# Tuning a minibinder against a penicillin-binding C-terminal domain protein

The starting design is a helical minibinder of 63 residues, modelled with its first and third helices resting against a patch made largely of target loops and a strand. The target is a penicillin-binding C-terminal domain-containing protein from Nitrospirota. All structures and effects described here come from computation, not experiment.

Target sequence: MKKLFLTLTIILSMTGTVFAGPERVTLITEDEGAMKDAPPGLYDVGRVLNTGPEIKIISPEIADEYHPPVDINIVFEPTDDAKVDMSKFKVEYIKIMSLDITDRFLQYTTKDGIRIKNADFPRGKHKLKVTIGDDHGGITEEIFTVKLL

Starting binder: GPTKEEILANFAKNAIENPELLETPAIYGDLREFLLEVPGLTPEELEARKREIREEIERRRRQ

On the binder's first helix, Asn10 lies against the target's Leu99, while Asn14 touches target Met97 and hydrogen-bonds to target Tyr43 and the backbone of Ser98. Binder Asn18, in the following loop, meets target Leu42 and Tyr43. On the third helix, Ile27, Leu31 and Phe34 cover a hydrophobic surface formed by the target's Met35, Pro39, Ile96 and Met97. Binder Asp30 and Glu33 form salt bridges with target Lys36.

Each trial mutates the best design so far, called the parent.

## Trial 1: F11I, N18W, L21Y, L31M

If F11I, N18W, L21Y and L31M were made, predicted binding would be severely compromised. In the parent, Leu31 rests on target Ile96 and Met97, Asn18 meets target Leu42 and Tyr43, and Phe11 and Leu21 make only glancing contact. The variant cannot be placed reliably, so its new contacts are unknown and no one mutation can be blamed.

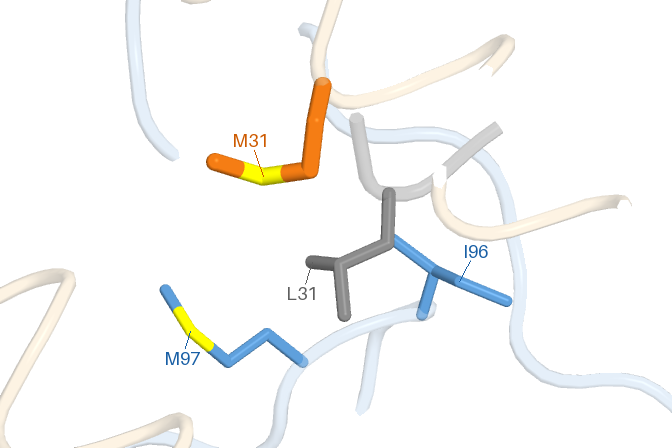
L31M near target Ile96 and Met97, overlaid on the parent's pose, with the old side chain gray, the new one orange and target residues blue. In every panel, a dashed line is a polar contact in that particular model; the text goes by what most predictions agree on, which may be fewer bonds.

## Trial 2: P2G, I7M, D30Y, F34L

As a result of P2G, I7M, D30Y and F34L, much of the computed affinity is lost. No dependable pose emerges. On the third helix, tyrosine cannot reproduce Asp30's salt bridge to target Lys36, and leucine offers target Met35 and Met97 less surface than Phe34. Either could contribute, as could the two peripheral changes.

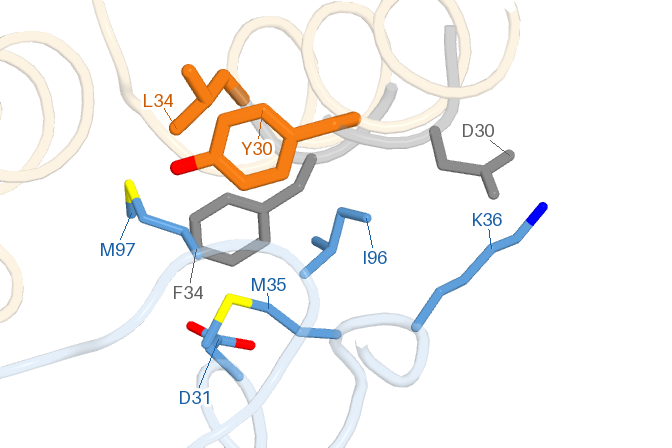
D30Y and F34L overlaid on the parent's pose, near target Met35, Lys36 and Met97.

## Trial 3: N10S

N10S, applied to this binder, yields a tighter predicted binder. Where Asn10 leaned on target Leu99, the smaller serine contacts target Met97, and binder Ile7 now settles against that methionine too. A shorter side chain may let the first helix fit more closely there. This variant becomes the parent.

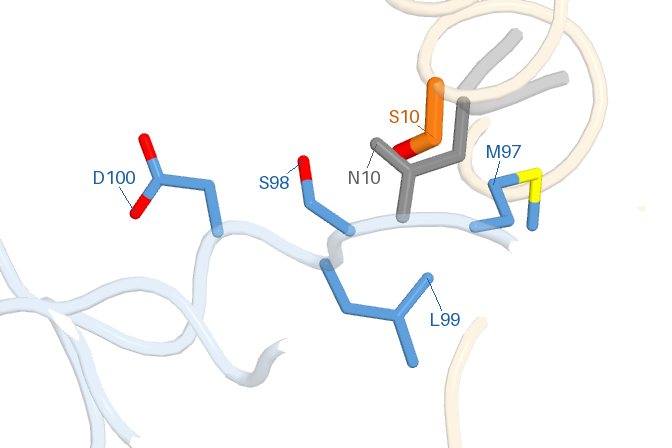
N10S beside target Met97, Ser98, Leu99 and Asp100.

## Trial 4: F11L, N14D, I27L, L31F

With F11L, N14D, I27L and L31F present, the binder's hold is expected to loosen sharply. The variant's placement is uncertain. Aspartate lacks the donor group of Asn14, which hydrogen-bonds to target Tyr43 and Ser98, and the other mutations reshape side chains facing target Pro39, Ile96 and Met97. Both polar and hydrophobic fit may suffer.

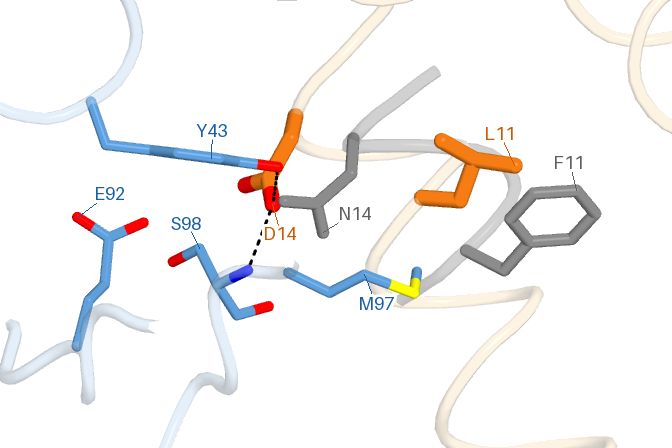
N14D and F11L with target Tyr43, Glu92, Met97 and Ser98.

## Trial 5: P2R, F34W

The P2R and F34W variant's affinity is estimated to be higher than the parent's. Near the binder's N terminus, Pro2 simply rested on target Glu32. Arginine forms a salt bridge with it, touches target Leu99 and hydrogen-bonds to the backbone of target Asp100, although it also approaches the target's positively charged Arg104.

On the third helix, Trp34 keeps phenylalanine's contacts with target Met35 and Met97, and its ring NH allows a hydrogen bond to the backbone of target Asp31. Binder Phe11 replaces Ile7 against target Met97, and binder Asn18 eases off target Leu42. Either mutation could explain the gain, and both are carried forward.

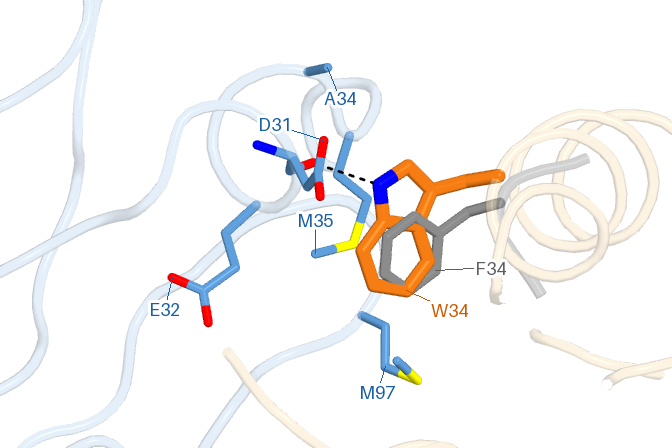
F34W among target Asp31, Glu32, Ala34, Met35 and Met97.

## Trial 6: L41M

If L41M were made, predicted binding would be essentially untouched. Neither leucine nor methionine at this binder loop position makes lasting contact with the target. The parent stays.

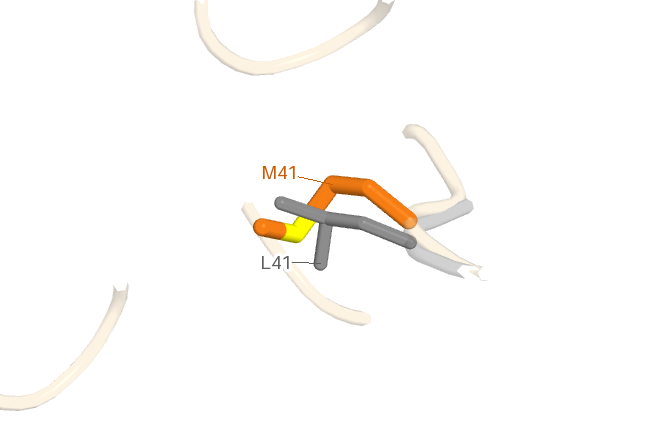
L41M, with no target residue close enough to draw.

## Trial 7: I7F, S10F, I27E, E33D

As a result of I7F, S10F, I27E and E33D, modelled affinity falls steeply, and no reliable pose is found. Two large rings on the first helix may crowd target Met97, while I27E puts a charge where isoleucine covered the target's nonpolar Pro39 and Ile96. Binder Glu33 only grazes target Lys36 in this parent.

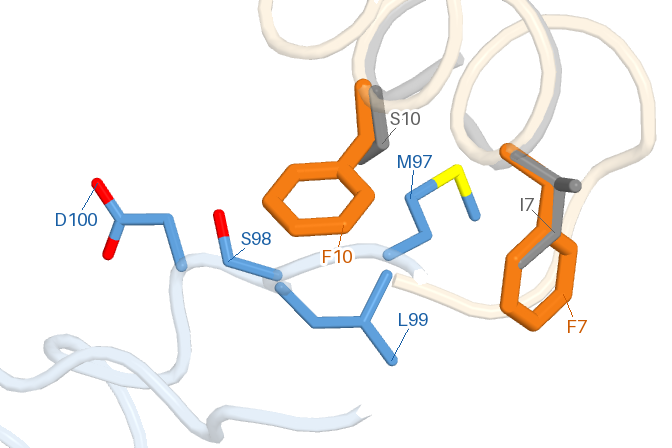
S10F and I7F overlaid on the parent's pose, beside target Met97 through Asp100.

## Trial 8: N14G

N14G, applied alone, yields a far looser binder in the prediction. Asn14 nestles against target Met97 and Ser98, hydrogen-bonding to target Tyr43 and to both the side chain and backbone of Ser98. Glycine keeps none of this, and its flexibility may also weaken the first helix.

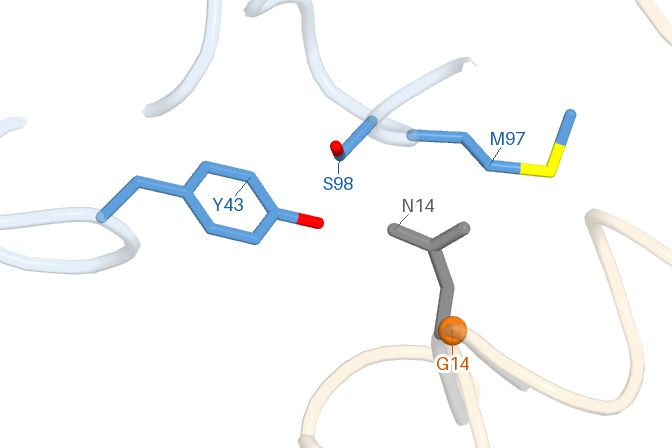
N14G facing target Tyr43, Met97 and Ser98.

## Trial 9: R2K, F11S, N14Q, N18Q

With R2K, F11S, N14Q and N18Q present, the modelled hold loosens greatly, leaving no trustworthy pose. Three of these look conservative, but lysine has fewer hydrogen-bonding options than Arg2 near target Glu32 and Asp100, and glutamine may overshoot Asn14's fit with target Ser98. F11S also takes a ring away from target Met97, while binder Asn18 had little contact to lose.

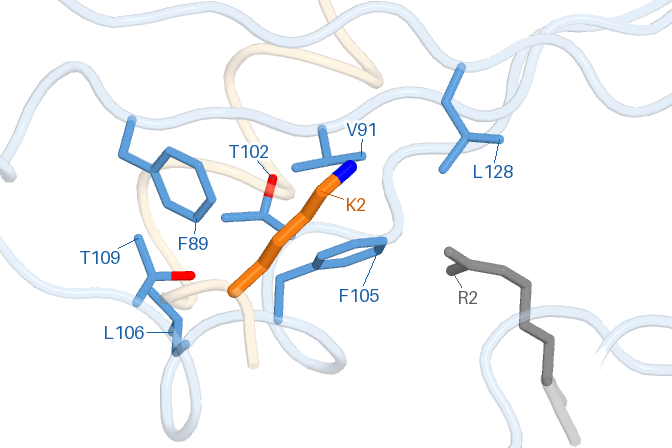
R2K overlaid on the parent's pose, with target residues including Phe89, Val91, Thr102 and Phe105.

## Trial 10: L46F

The L46F variant's affinity is estimated to be close to the parent's. This position on the fourth helix has no persistent target contact with either side chain. Binder Asn18 regains its contact with target Leu42, without evident benefit, and the mutation is not kept.

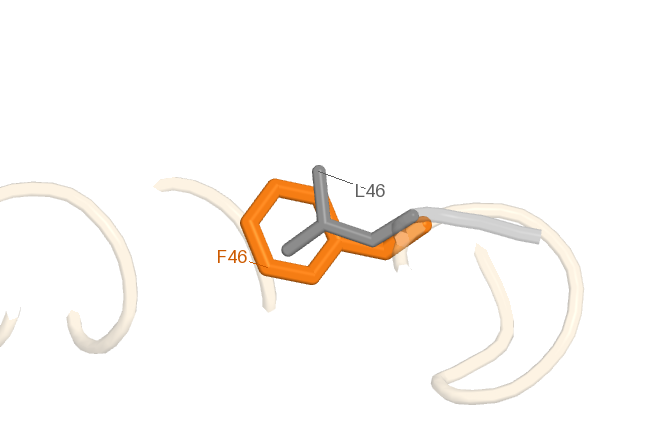
L46F, with no target residue within drawing range.

## Trial 11: G1Q, T24D, P39M, K50M

If G1Q, T24D, P39M and K50M were made, binding would be expected to improve. None of the four original residues steadily touches the target, and of the replacements only Met39, on the third helix, brushes target Asp31. Binder Val38 now lies against that aspartate in place of Trp34, which keeps its hydrogen bond there. These small shifts do not clearly explain the gain. All four mutations enter the new parent.

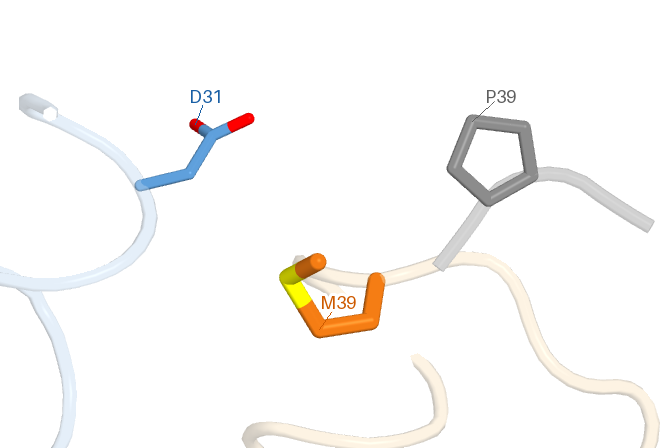
P39M near target Asp31, with the old binder overlaid on the new pose.

## Trial 12: N14G

As a result of N14G in this new parent, predicted affinity is lost. Glycine again gives up the packing against target Met97 and the hydrogen bonds to target Ser98. Binder Lys13 also ends up near target Lys90, a potentially repulsive pairing.

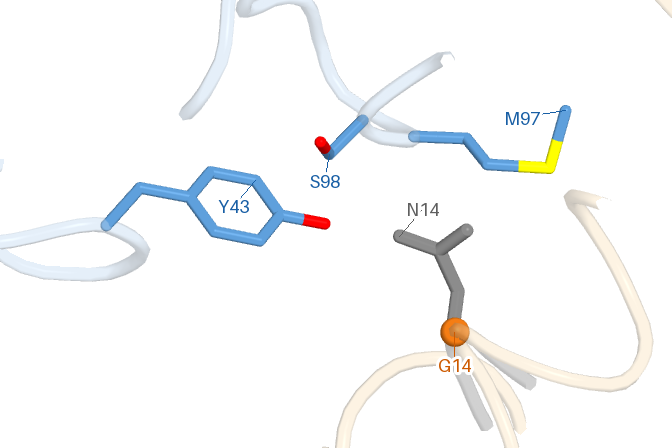
N14G beside target Tyr43, Met97 and Ser98.

## Trial 13: L41M

L41M, applied to the current parent, yields a looser predicted binder. The loop residue has no stable target contact before or after, so the contacts offer no explanation. The same mutation was neutral in trial 6, which suggests that its effect depends on the surrounding sequence.

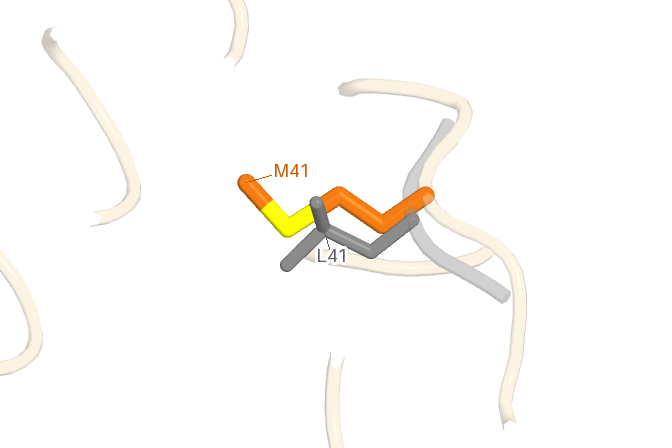
L41M, with no target residue near enough to show.

## Trial 14: N14G, E37D

With N14G and E37D present, the binder's hold is expected to loosen. Position 37, on the third helix, does not engage the target as either glutamate or aspartate. Losing Asn14's contacts with target Met97 and Ser98 is the likelier cause, since N14G alone also sets this parent back.

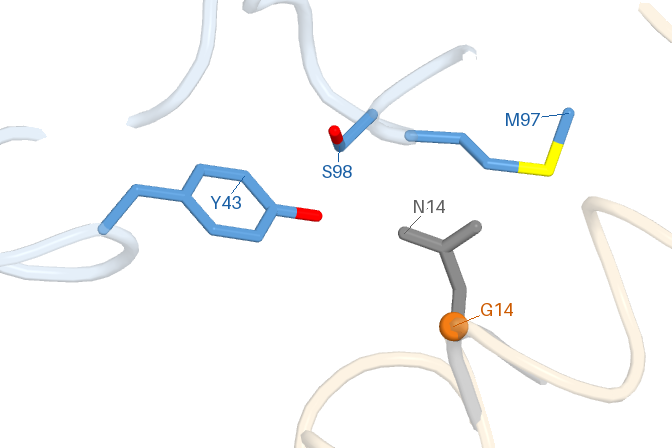
N14G with target Tyr43, Met97 and Ser98.

## Trial 15: N14G, E17K

The N14G and E17K variant's affinity is estimated to be lower than the parent's. Reversing the charge at position 17, on the first helix, creates no lasting target contact to make up for Asn14's missing hydrogen bonds to target Ser98.

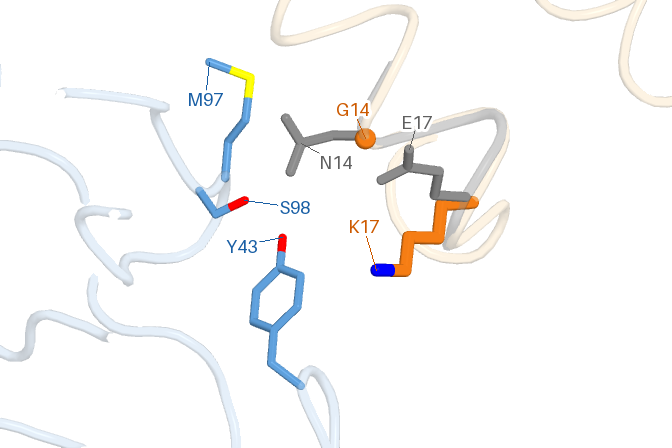
N14G and E17K, shown with target Tyr43, Met97 and Ser98.

## Trial 16: L21A, L35F

If L21A and L35F were made, computed binding would be badly compromised. Leu21, on the second helix, rests on target Ile96, whereas alanine only skims target Tyr43. Binder Leu35 had a faint contact with target Met97 that phenylalanine does not keep.

Although binder Trp34 regains packing against target Asp31, binder Arg2 loses its bonds to target Glu32 and Asp100. Changing these hydrophobic residues may therefore alter how the whole binder sits.

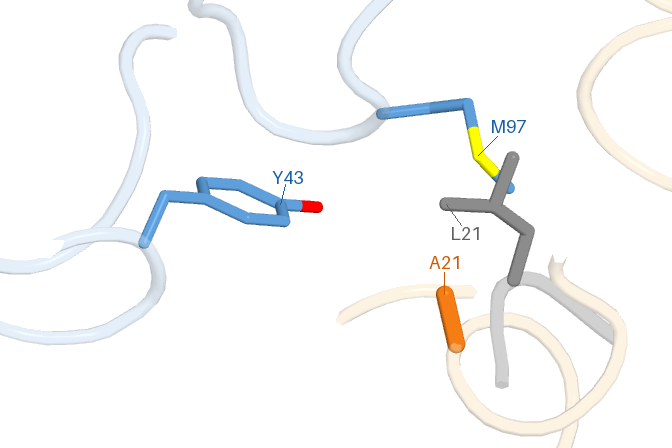
L21A with target Tyr43 and Met97, the old binder overlaid on the new pose.

## Trial 17: S10F, K13H, E33M, L35F

As a result of S10F, K13H, E33M and L35F, predicted affinity drops. Phe10 lies against target Leu99 and Asp100, where serine made only light contact, and binder Phe35 this time presses on target Met97. His13 loses lysine's slight touch on target Glu92, and binder position 33 stays unengaged. The contacts do not explain the decline, but they show that added packing need not mean a better design.

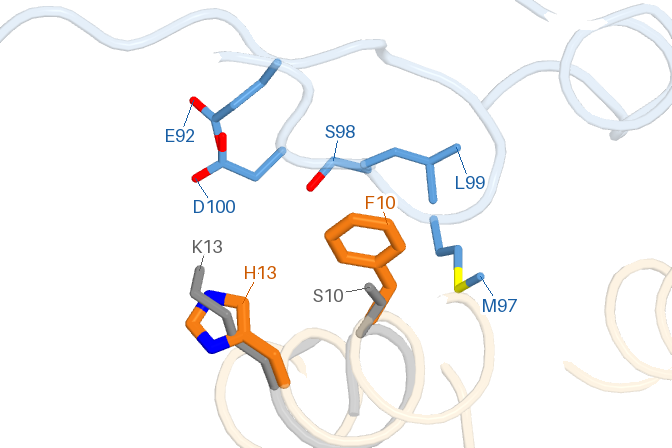
S10F and K13H with target Glu92 and Met97 through Asp100.

## Trial 18: Q1G, S10N, W34F, M39A

Q1G, S10N, W34F and M39A, applied together, yield a looser modelled binder. The first three restore starting residues. Gly1 grazes target Thr29, and Asn10 returns to target Leu99 and bonds to the backbone of Ser98. Phe34 still covers target Met35 and Met97 but cannot hydrogen-bond to target Asp31, which Ala39 also fails to reach.

Binder Asn14 and Asn18 gain contact with target Tyr43, but Phe11 and Asn14 slip off target Met97, and Arg2 loses its salt bridge. The losses appear to outweigh the gains.

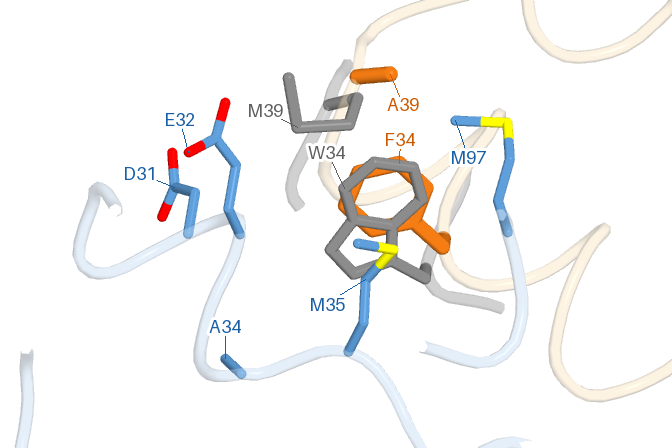
W34F and M39A near target Asp31, Met35 and Met97.

## Trial 19: E17K

With E17K present, the binder's hold is predicted to stay about the same. Neither side chain steadily contacts the target, which supports N14G as the source of the loss in trial 15. The parent is retained.

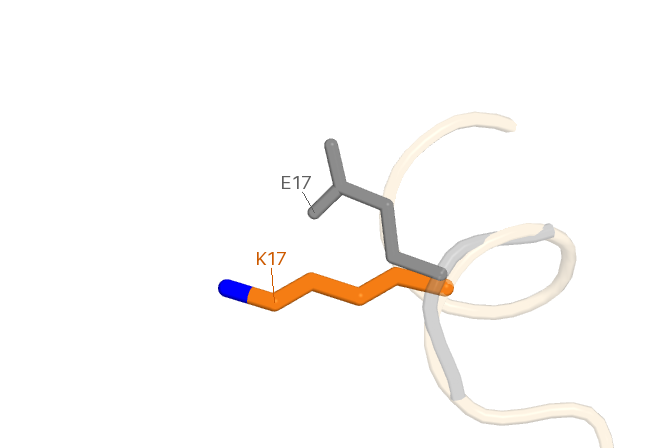
E17K, with no target residue close enough to appear.

## The final design

The best design is the one from trial 11, carrying G1Q, P2R, N10S, T24D, F34W, P39M and K50M. It is predicted to bind far better than the start, and its interface is modelled with confidence.

Final binder: QRTKEEILASFAKNAIENPELLEDPAIYGDLREWLLEVMGLTPEELEARMREIREEIERRRRQ

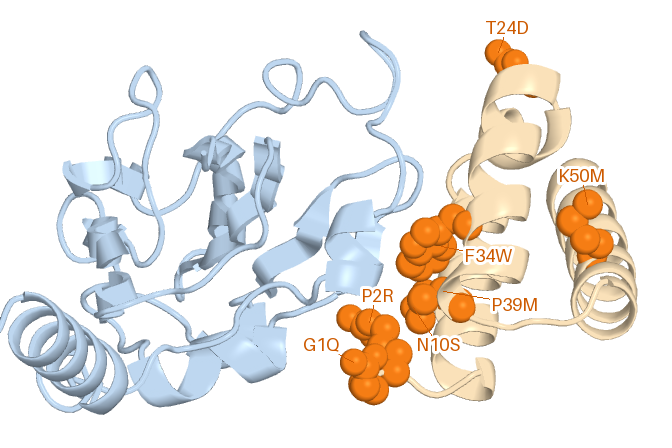
The final complex, with the target pale blue, the binder pale orange and side chains that differ from the start as orange spheres.

## What this target wants from a binder

The predictions favor hydrophobic cover centred on target Met97, supplied by binder Phe11, Leu31 and Trp34. Binder Leu21 and Ile27 extend that cover over target Ile96 and Pro39. At binder position 10, small serine is preferred to asparagine.

Around this patch, they favor well-placed polar groups. The clearest case is binder Asn14, whose amide hydrogen-bonds to target Ser98: every variant that replaces it fares worse. Binder Arg2 and Trp34, favored as a pair, add a salt bridge to target Glu32 and hydrogen bonds to the target backbone at Asp100 and Asp31. At the rim, binder Glu20, Asp30 and Val38 rest on target Leu42, Lys36 and Asp31, respectively.

The change most clearly disfavored is glycine at binder position 14, and methionine at 41 also counts against the final design. Phenylalanine at 10 or 35, a charge at 27, and small side chains at 11 or 21 look worth avoiding too, though each appears only alongside other mutations.